The starting design was a 64-residue minibinder with three helices, set against the release factor glutamine methyltransferase of Piscirickettsiaceae. Every structure and every effect on binding described here came from computational prediction, and none was measured.

Target sequence: MSTPSTIKEALSQASSTLIDSDSSVLDCEVLLAHTLKKSRSYFRAWPDKTLSADELRVFKQLVKQRQQGQPIAYLTGEREFWSRSFIVSPSVLIPRPDTEVLIDIAQQKFSAEQSFSVLDLGTGSGIIAITLALEFKHAVITAIDASSDALSIAKKNAQLLGASNIDFILSDWFEQLADKKFDLIVSNPPYICPTDPHLSDGDVRFEPSSALVSEQEGLEDIEQIISGAQHFLKPNGIILFEHGFQQGKQVENLLRSSGFKPTENFRDIQGHIRATLGRLHKQQG

Starting binder sequence: SNVTRAILEALINKFIAGNDAKGFVREAQKLGASQEELDEYLEIFEKELREYLHRERRRGLLRQ

A model of the two together, with the target as the first chain:
């Protein structure tokens, strides 16, 4: 019988085997936290507590899958966004920290007590719609996705997190929307060029390509959304996109060409232009 | 136990910025916290740490 492994020993041994990961220690802590149903703070407090044989076996199985390239979030079934835990599966894009810029911008443009209407295009796991619903209690939110599997996950997340002011609709962009008009249209659409070599690297390989890839050098979906958006915006309404860090100028040009003025770029925490806002100028009277 | 919720919350705040759950536990034990209280408050520590780090990340964004 081997000596039972401590938390510290299990983490150290496992992290040494993840040679292709830039975040091997964090990866192992997240997988062990999932296995033990304990927080990472627990590991810092109790590094010498031992694992059962069954706990170690499950942990090692997860580490092996990670060695084979499986994304951490798909192994745990969850990802943090805006300090909340969201269910994810291979049917949805794994939430990115960069996407939090969209929530920051909404907080700059609307007050927490304001009544306003929001459309979330391509809601995925629901992270944008649900986070806005929880931050803006008087907002009325419509969230759409073309994938019924994605909407099933988003609905589970809304229920679990207590977000009740969201209407989830199966739609290819605007196709199934009625004649509603919104104060804010927000989207993290697919924007990766189909020939981008990063599509064959890392976690991206396991995510749905329909959530990642857009034709016309990554801009086709953004163009489609812009062309339809004026019909669904209230006077002085705003549209807000996440996009690639090199796409800001093109997205601004598309918005201006379609009558959105002014436009505004926003940077993520790394200083890269990550989001662009366009305002629908009030049409006369 | 002999330890109030307010005291444990104050200890969490003391150790949050350094991400020092071990220090929190050590001080809470000196004050008489039970193992069950330590386990409960480690979950609270983790939640407060996530919120602290989220705020610091946003503060960094605004300083760019």
């Amino acid at each position: 019988m081997s000596t039972p492994s401590t938390i510290k020993e299990a983490l150290s041994q496992a992290s040494s085997t993840l040679i292709d990961s830039d975040s091997s220690v964090l990866d192992c802590e997240v997988l062990l936290a999932h296995t033990l149903k304990k927080s990472r703070s627990y590991f810092r407090a109790w590094p010498d507590k031992t694992l059962s044989a069954d706990e170690l076996r499950v942990f090692k199985q997860l580490v092996k899958q990670r060695q084979q390239g499986q994304p951490i979030a798909y192994l745990t079934g969850e990802r943090e966004f805006w300090s909340r835990s969201f269910i994810v599966s291979p049917s949805v894009l794994i939430p990115r920290p960069d996407t939090e810029v969209l929530i920051d911008i909404a907080q700059q443009k609307f007050s927490a007590e304001q009544s306003f209407s929001v459309l979330d295009l391509g809601t995925g796991s629901g992270i944008i719609a649900i986070t806005l619903a929880l931050e803006f209690k008087h907002a009325v939110i419509t969230a759409i996705d073309a994938s019924s599997d994605a909407l099933s996950i988003a609905k589970k997340n809304a229920q679990l997190l207590g977000a009740s002011n969201i209407d989830f609709i199966l739609s290819d962009w605007f196709e199934q929307l009625a004649d509603k008009k919104f104060d804010l249209i927000v989207s993290n659409p697919p924007y990766i060029c189909p020939t981008d070599p990063h599509l064959s690297d890392g976690d991206v390989r396991f995510e749905p390509s329909s959530a990642l890839v857009s034709e016309q050098e990554g801009l086709e979906d953004i163009e489609q959304i812009i062309s339809g958006a004026q019909h669904f915006l209230k006077p002085n309404g705003i549209i807000l996109f996440e996009h690639g860090f090199q796409q800001g100028k093109q997205v601004e040009n598309l918005l201006r060409s379609s009558g959105f003025k002014p436009t505004e770029n926003f940077r993520d925490i790394q200083g890269h232009i990550r989001a662009t806002l366009g305002r629908l100028h009030k049409q006369q009277g | 136990s002999n330890v109030t919720r307010a005291i444990l919350e104050a200890l969490i705040n003391k150790f949050i910025a350094g991400n020092d759950a071990k220090g929190f536990v050590r001080e809470a034990q000196k004050l008489g916290a039970s193992q069950e209280e330590l386990d409960e408050y480690l979950e609270i520590f983790e939640k407060e740490l996530r919120e602290y780090l989220h705020r610091e990340r946003r503060r960094g964004l605004l300083r760019q």

The binder lay across two patches of the target. At the first, binder Val25, Leu38 and Leu42 gathered around target Trp46, while binder Asn19, Ala21, Glu43 and Glu46 met the neighbouring target stretch from Ser39 to Arg44. At the second, further along binder helix 3, Arg50, His54, Arg57 and Arg58 faced an acidic surface formed by target Glu80, Glu100 and Asp104 around Trp82.

## Trial 1: positions 35, 49 and 57

Three changes were made in binder helix 3: p.Gln35His, p.Leu49Trp and p.Arg57His. Gln35 had grazed target Trp46 and Lys49, Leu49 had brushed Ser41, and Arg57 had formed a salt bridge with Glu100 while resting against Ile269.

The variant scored below the starting design and was dropped. It could not be placed reliably on the target, so its contacts were unknown. Losing a positive charge beside target Glu100 may have hurt, but the three effects could not be separated.

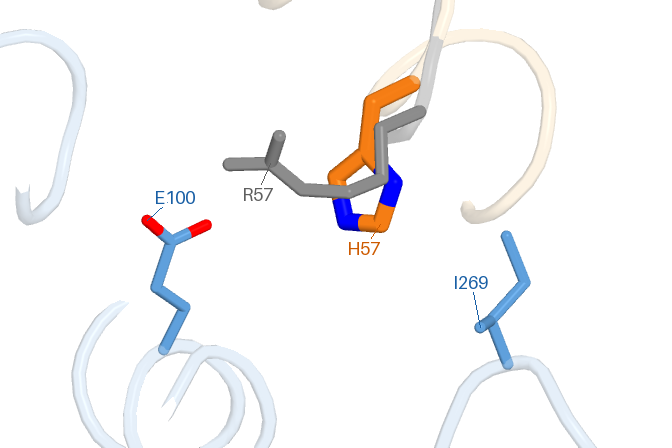
The p.Arg57His change beside target Glu100 and Ile269, with the old side chain gray, the new one orange and target residues blue. Only one of the repeated predictions is pictured each time, with dashes for its possible hydrogen bonds; some don't hold up in repeat predictions, and the text doesn't count them.

## Trial 2: positions 42, 46 and 49

This trial combined p.Leu42Val, p.Glu46Phe and p.Leu49Asp in helix 3. Binder Leu42 had nestled among target Ser41, Tyr42, Ala45 and Trp46. Binder Glu46 had touched Ser39 and hydrogen-bonded to the backbone and side chain of Ser41, which Leu49 only skimmed.

The result scored far below the starting design, and no dependable binding arrangement emerged. Valine has less reach than leucine, and a phenylalanine side chain cannot replace a carboxylate's hydrogen bonds, so either might have undermined the first patch.

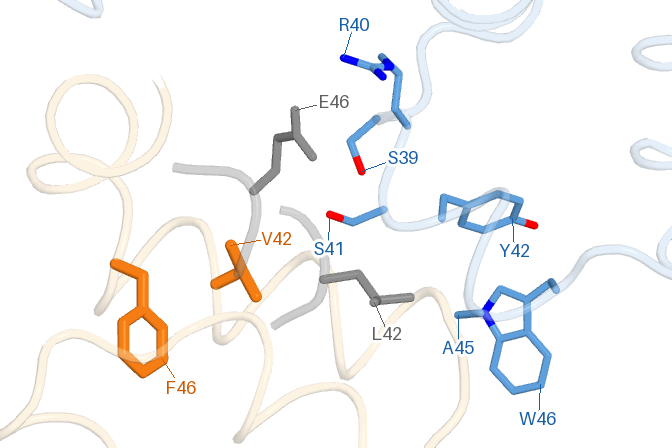
The p.Leu42Val and p.Glu46Phe changes, laid onto the earlier design's pose, near target Ser39, Ser41, Tyr42, Ala45 and Trp46.

## Trial 3: position 5

The change p.Arg5Glu reversed a charge in binder helix 1, where the arginine had made no lasting contact with the target.

It scored above the starting design and was carried forward. Glu5 also stayed clear of the target, although binder His54 now leaned on target Ser83. The contacts offered no clear explanation; an indirect effect through the binder's fold or overall charge was possible.

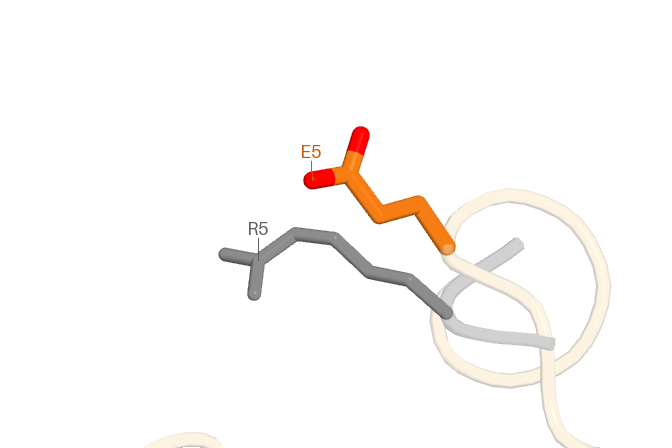
The p.Arg5Glu change, with no target residue near enough to draw.

## Trial 4: positions 13, 28 and 61

Each binder helix received one change: p.Asn13Lys, p.Ala28Leu and p.Leu61Arg. Neither Asn13 nor Ala28 had engaged the target consistently, whereas Leu61 had lain against target Asp268 and Ile269.

Together they scored above the best design so far, and all three were kept. Binder Arg61 still touched Ile269 and added salt bridges to target Glu100 and Asp104, while binder Arg57 lost its packing against Ile269. Lys13 and Leu28 remained outside the interface. Bringing a positive charge to the acidic patch was the likeliest benefit, though this trial did not isolate it.

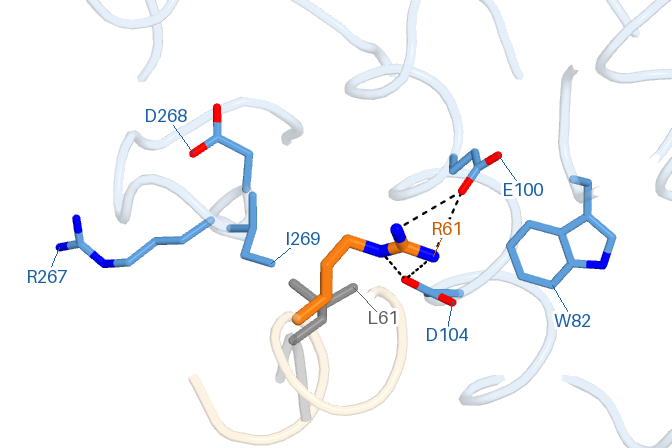
The p.Leu61Arg change among target Trp82, Glu100, Asp104, Arg267, Asp268 and Ile269.

## Trial 5: position 46

With p.Glu46Asp, the helix 3 carboxylate that had touched target Ser39 and hydrogen-bonded to Ser41 was shortened by one carbon.

This design scored above the best design so far and replaced it. Asp46 preserved those contacts and also packed against Ser41. Binder Glu43 gained a hydrogen bond to the side chain of target Ser39, and binder His54 regained its bond to Glu100. The shorter side chain probably let the helix settle more snugly against the serines.

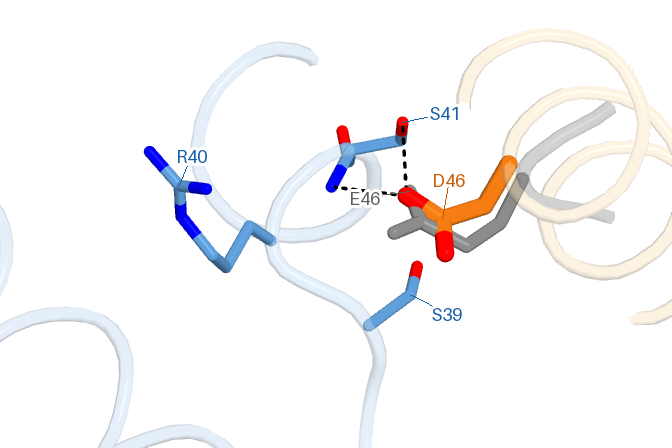
The p.Glu46Asp change beside target Ser39, Arg40 and Ser41.

## Trial 6: position 54

Next came p.His54Leu in helix 3. The binder's histidine had rested on target Trp82 and hydrogen-bonded to Glu100.

The leucine variant scored far below the best design so far. Leu54 only grazed target Ser83 and Glu100. Elsewhere, binder Asn19 lost contact with Arg44, and binder Asp39 gained a salt bridge to Lys38. Histidine apparently suited this spot because its flat, polar ring could meet both an aromatic neighbour and an acid, which leucine could not match.

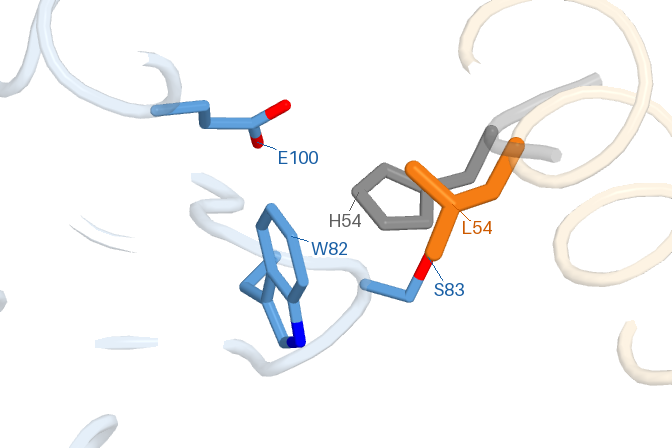
The p.His54Leu change with target Trp82, Ser83 and Glu100.

## Trial 7: position 61

The change p.Arg61Glu reversed the charge of the helix 3 residue that had paired with target Glu100 and Asp104 and touched Ile269.

It scored below the best design so far. Glu61 held no stable contact, and binder Gln64 lost its packing and hydrogen bond with target Ile269. Repulsion from the acidic patch was the likely cause, supporting the idea that Arg61 had contributed in trial 4.

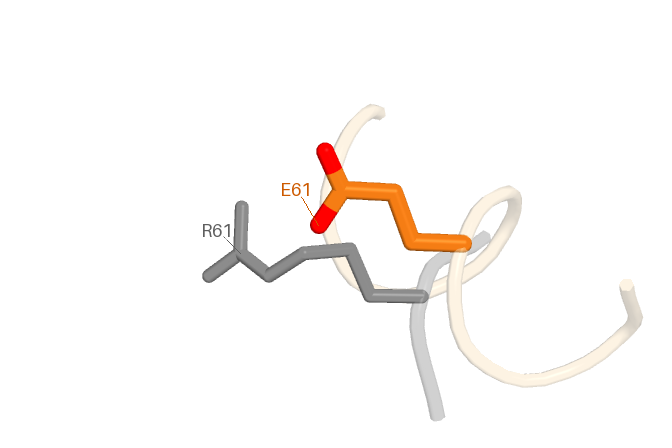
The p.Arg61Glu change, with the old binder laid onto the new pose and no target residue close enough to show.

## Trial 8: position 22

In binder helix 2, p.Lys22Ile replaced a lysine that had lightly touched target Arg44 and Ala45.

The variant scored below the best design so far. Ile22 retained only a glancing contact with Arg44. Binder Asn19 lost its packing against Arg44, His54 gained contact with Ser83 but lost its hydrogen bond to Glu100, and Arg61 no longer packed against Glu100. These scattered differences suggested a small shift of the whole binder, which the local contacts did not explain.

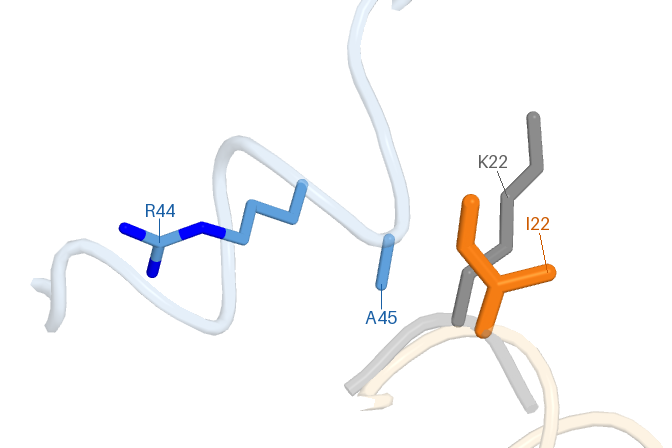
The p.Lys22Ile change near target Arg44 and Ala45.

## Trial 9: position 46

Here p.Asp46Gly removed the binder side chain that had fitted against target Ser39 and Ser41 and hydrogen-bonded to the latter.

Glycine scored below aspartate, which stayed. Gly46 scarcely reached either serine, and binder Asn19 lost contact with Arg44. New packing by binder Glu43 against Lys38 and Ser39, and by Arg50 against Glu80, did not compensate. The missing hydrogen bonds probably mattered, perhaps along with glycine's tendency to loosen a helix.

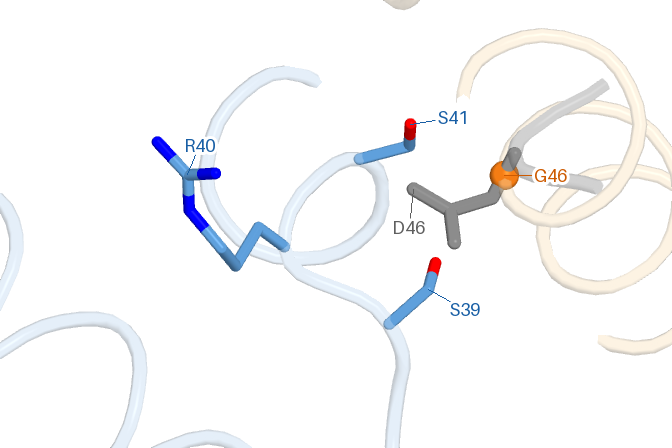
The p.Asp46Gly change beside target Ser39, Arg40 and Ser41.

## Trial 10: position 51

The change p.Glu51Met put a hydrophobic side chain in helix 3 where glutamate had just brushed target Ser83.

It scored about level with the best design so far and was not adopted. Met51 made the same faint contact, suggesting that this peripheral position depended little on charge.

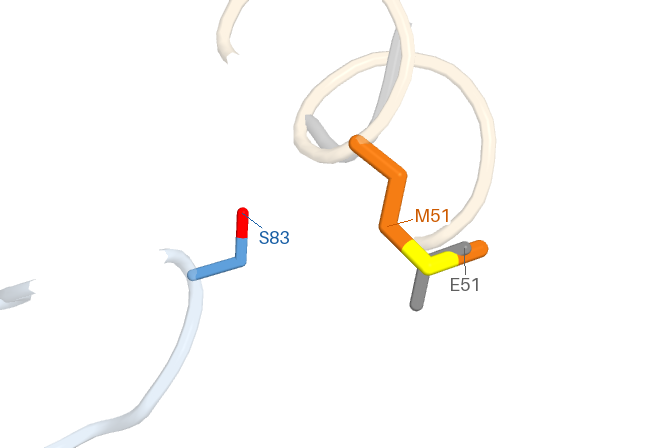
The p.Glu51Met change next to target Ser83.

## Trial 11: position 64

At the binder's C-terminus, p.Gln64Asn shortened a residue that had hydrogen-bonded to the backbone of target Asp268, Ile269 and Gly271 and leaned on Ile269.

The two designs scored much alike, and glutamine was retained. Asn64 kept only the bond to Asp268. The other contacts seemed to add little, possibly because a chain end is mobile.

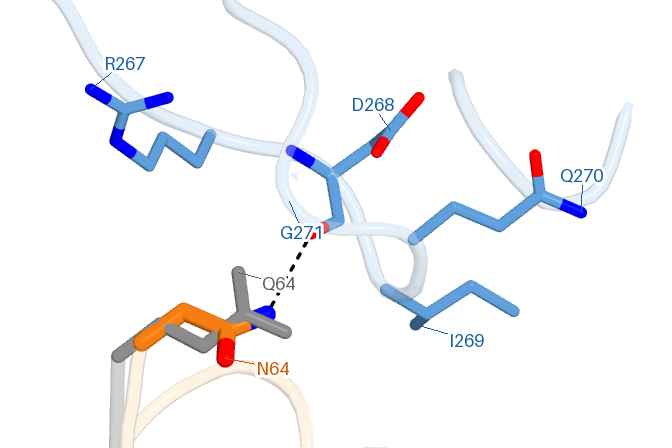
The p.Gln64Asn change alongside target Arg267 through Gly271.

## Trial 12: positions 39, 43 and 64

This trial joined p.Asp39Trp and p.Glu43Thr in helix 3 with p.Gln64Tyr at the tail. Binder Asp39 had skimmed target Lys38, Tyr42 and Trp46, Glu43 had hydrogen-bonded to Ser39, and Gln64 had held the target loop around Ile269.

The combination scored far below the best design so far. Trp39 packed against target Lys38 and Tyr42, but Thr43 and Tyr64 found no steady partners. Binder Leu42 lost contact with Ala45, and Asp46 lost its packing and backbone hydrogen bond with Ser41. Disturbance of the first patch was a plausible cause, though no single change could be blamed.

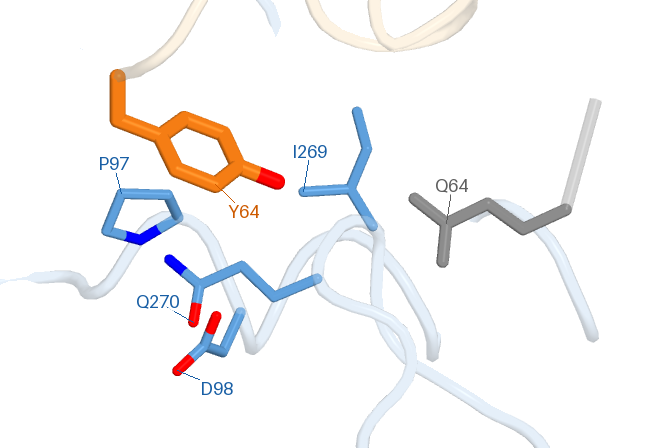
The p.Gln64Tyr change, with the old binder laid onto the new pose, near target Pro97, Asp98, Ile269 and Gln270.

## Trial 13: position 42

The single change p.Leu42Asn altered the helix 3 leucine seated among target Ser41, Tyr42, Ala45 and Trp46.

Asparagine scored far below leucine, and the binder's placement became uncertain. The two residues are similar in size, so the likely problem was a polar amide facing a largely hydrophobic surface. That was consistent with trial 2, which had also removed this leucine.

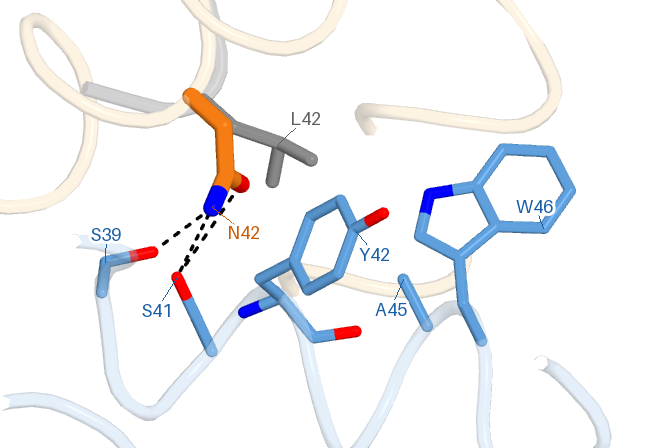
The p.Leu42Asn change with target Ser39, Ser41, Tyr42, Ala45 and Trp46.

## Trial 14: position 48

With p.Glu48Tyr, an aromatic ring replaced a helix 3 glutamate that had no persistent target contact.

The variant scored roughly on a par with the best design so far and was not kept. Tyr48 likewise stayed off the target, which probably explained the tolerance. Binder Asp39 gained a salt bridge to Lys38 and His54 touched Ser83, while Arg61 lost its packing against Glu100.

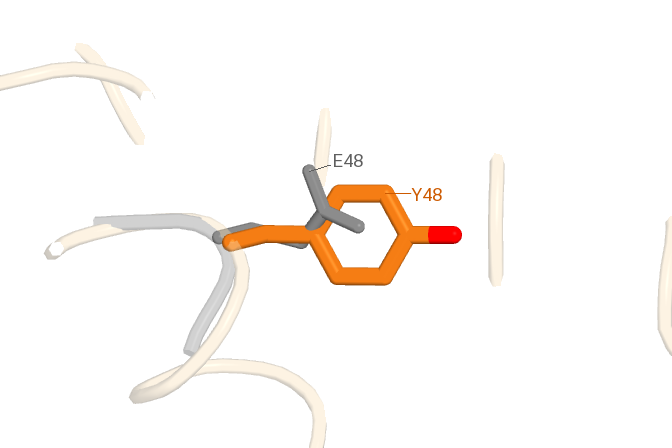
The p.Glu48Tyr change, with no target residue within drawing range.

## Resulting design

The best design overall came from trial 5 and carried p.Arg5Glu, p.Asn13Lys, p.Ala28Leu, p.Glu46Asp and p.Leu61Arg. It scored far above the starting design, and its interface was predicted with confidence.

Final binder sequence: SNVTEAILEALIKKFIAGNDAKGFVRELQKLGASQEELDEYLEIFDKELREYLHRERRRGRLRQ

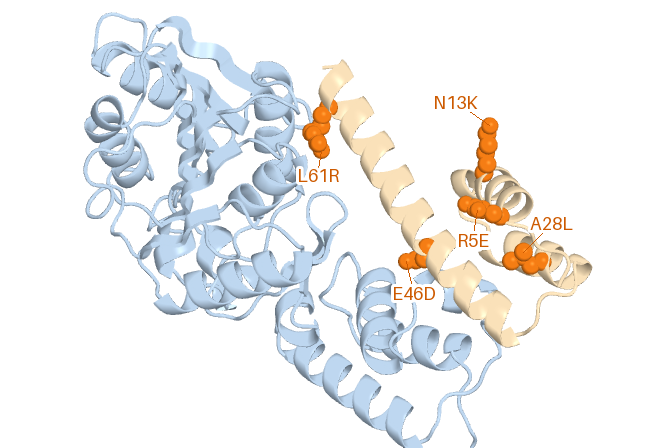
The whole final complex, with the target pale blue, the binder pale orange and side chains that differ from the start as orange spheres.

## What the predictions favored

At the first patch, the predictions favored leucine at binder position 42 against target Tyr42, Ala45 and Trp46, flanked by the untested Val25 and Leu38. Position 46 did best with a short carboxylate hydrogen-bonded to target Ser41, with aspartate ahead of both glutamate and glycine. Binder Glu43 bonded to target Ser39, although it was never changed alone.

At the acidic patch, they favored histidine at binder position 54 between target Trp82 and Glu100, and arginine at 61 reaching Glu100 and Asp104. Binder Arg50 and Arg58 supplied further salt bridges but were not varied. Positions 48 and 51 tolerated the replacements tried, as did 64 when it kept an amide. Glu5 and Lys22 were preferred for reasons their own contacts left unclear.

The predictions argued against a polar residue at 42, removal of the side chain at 46, an aliphatic replacement for the histidine at 54, and a negative charge at 61.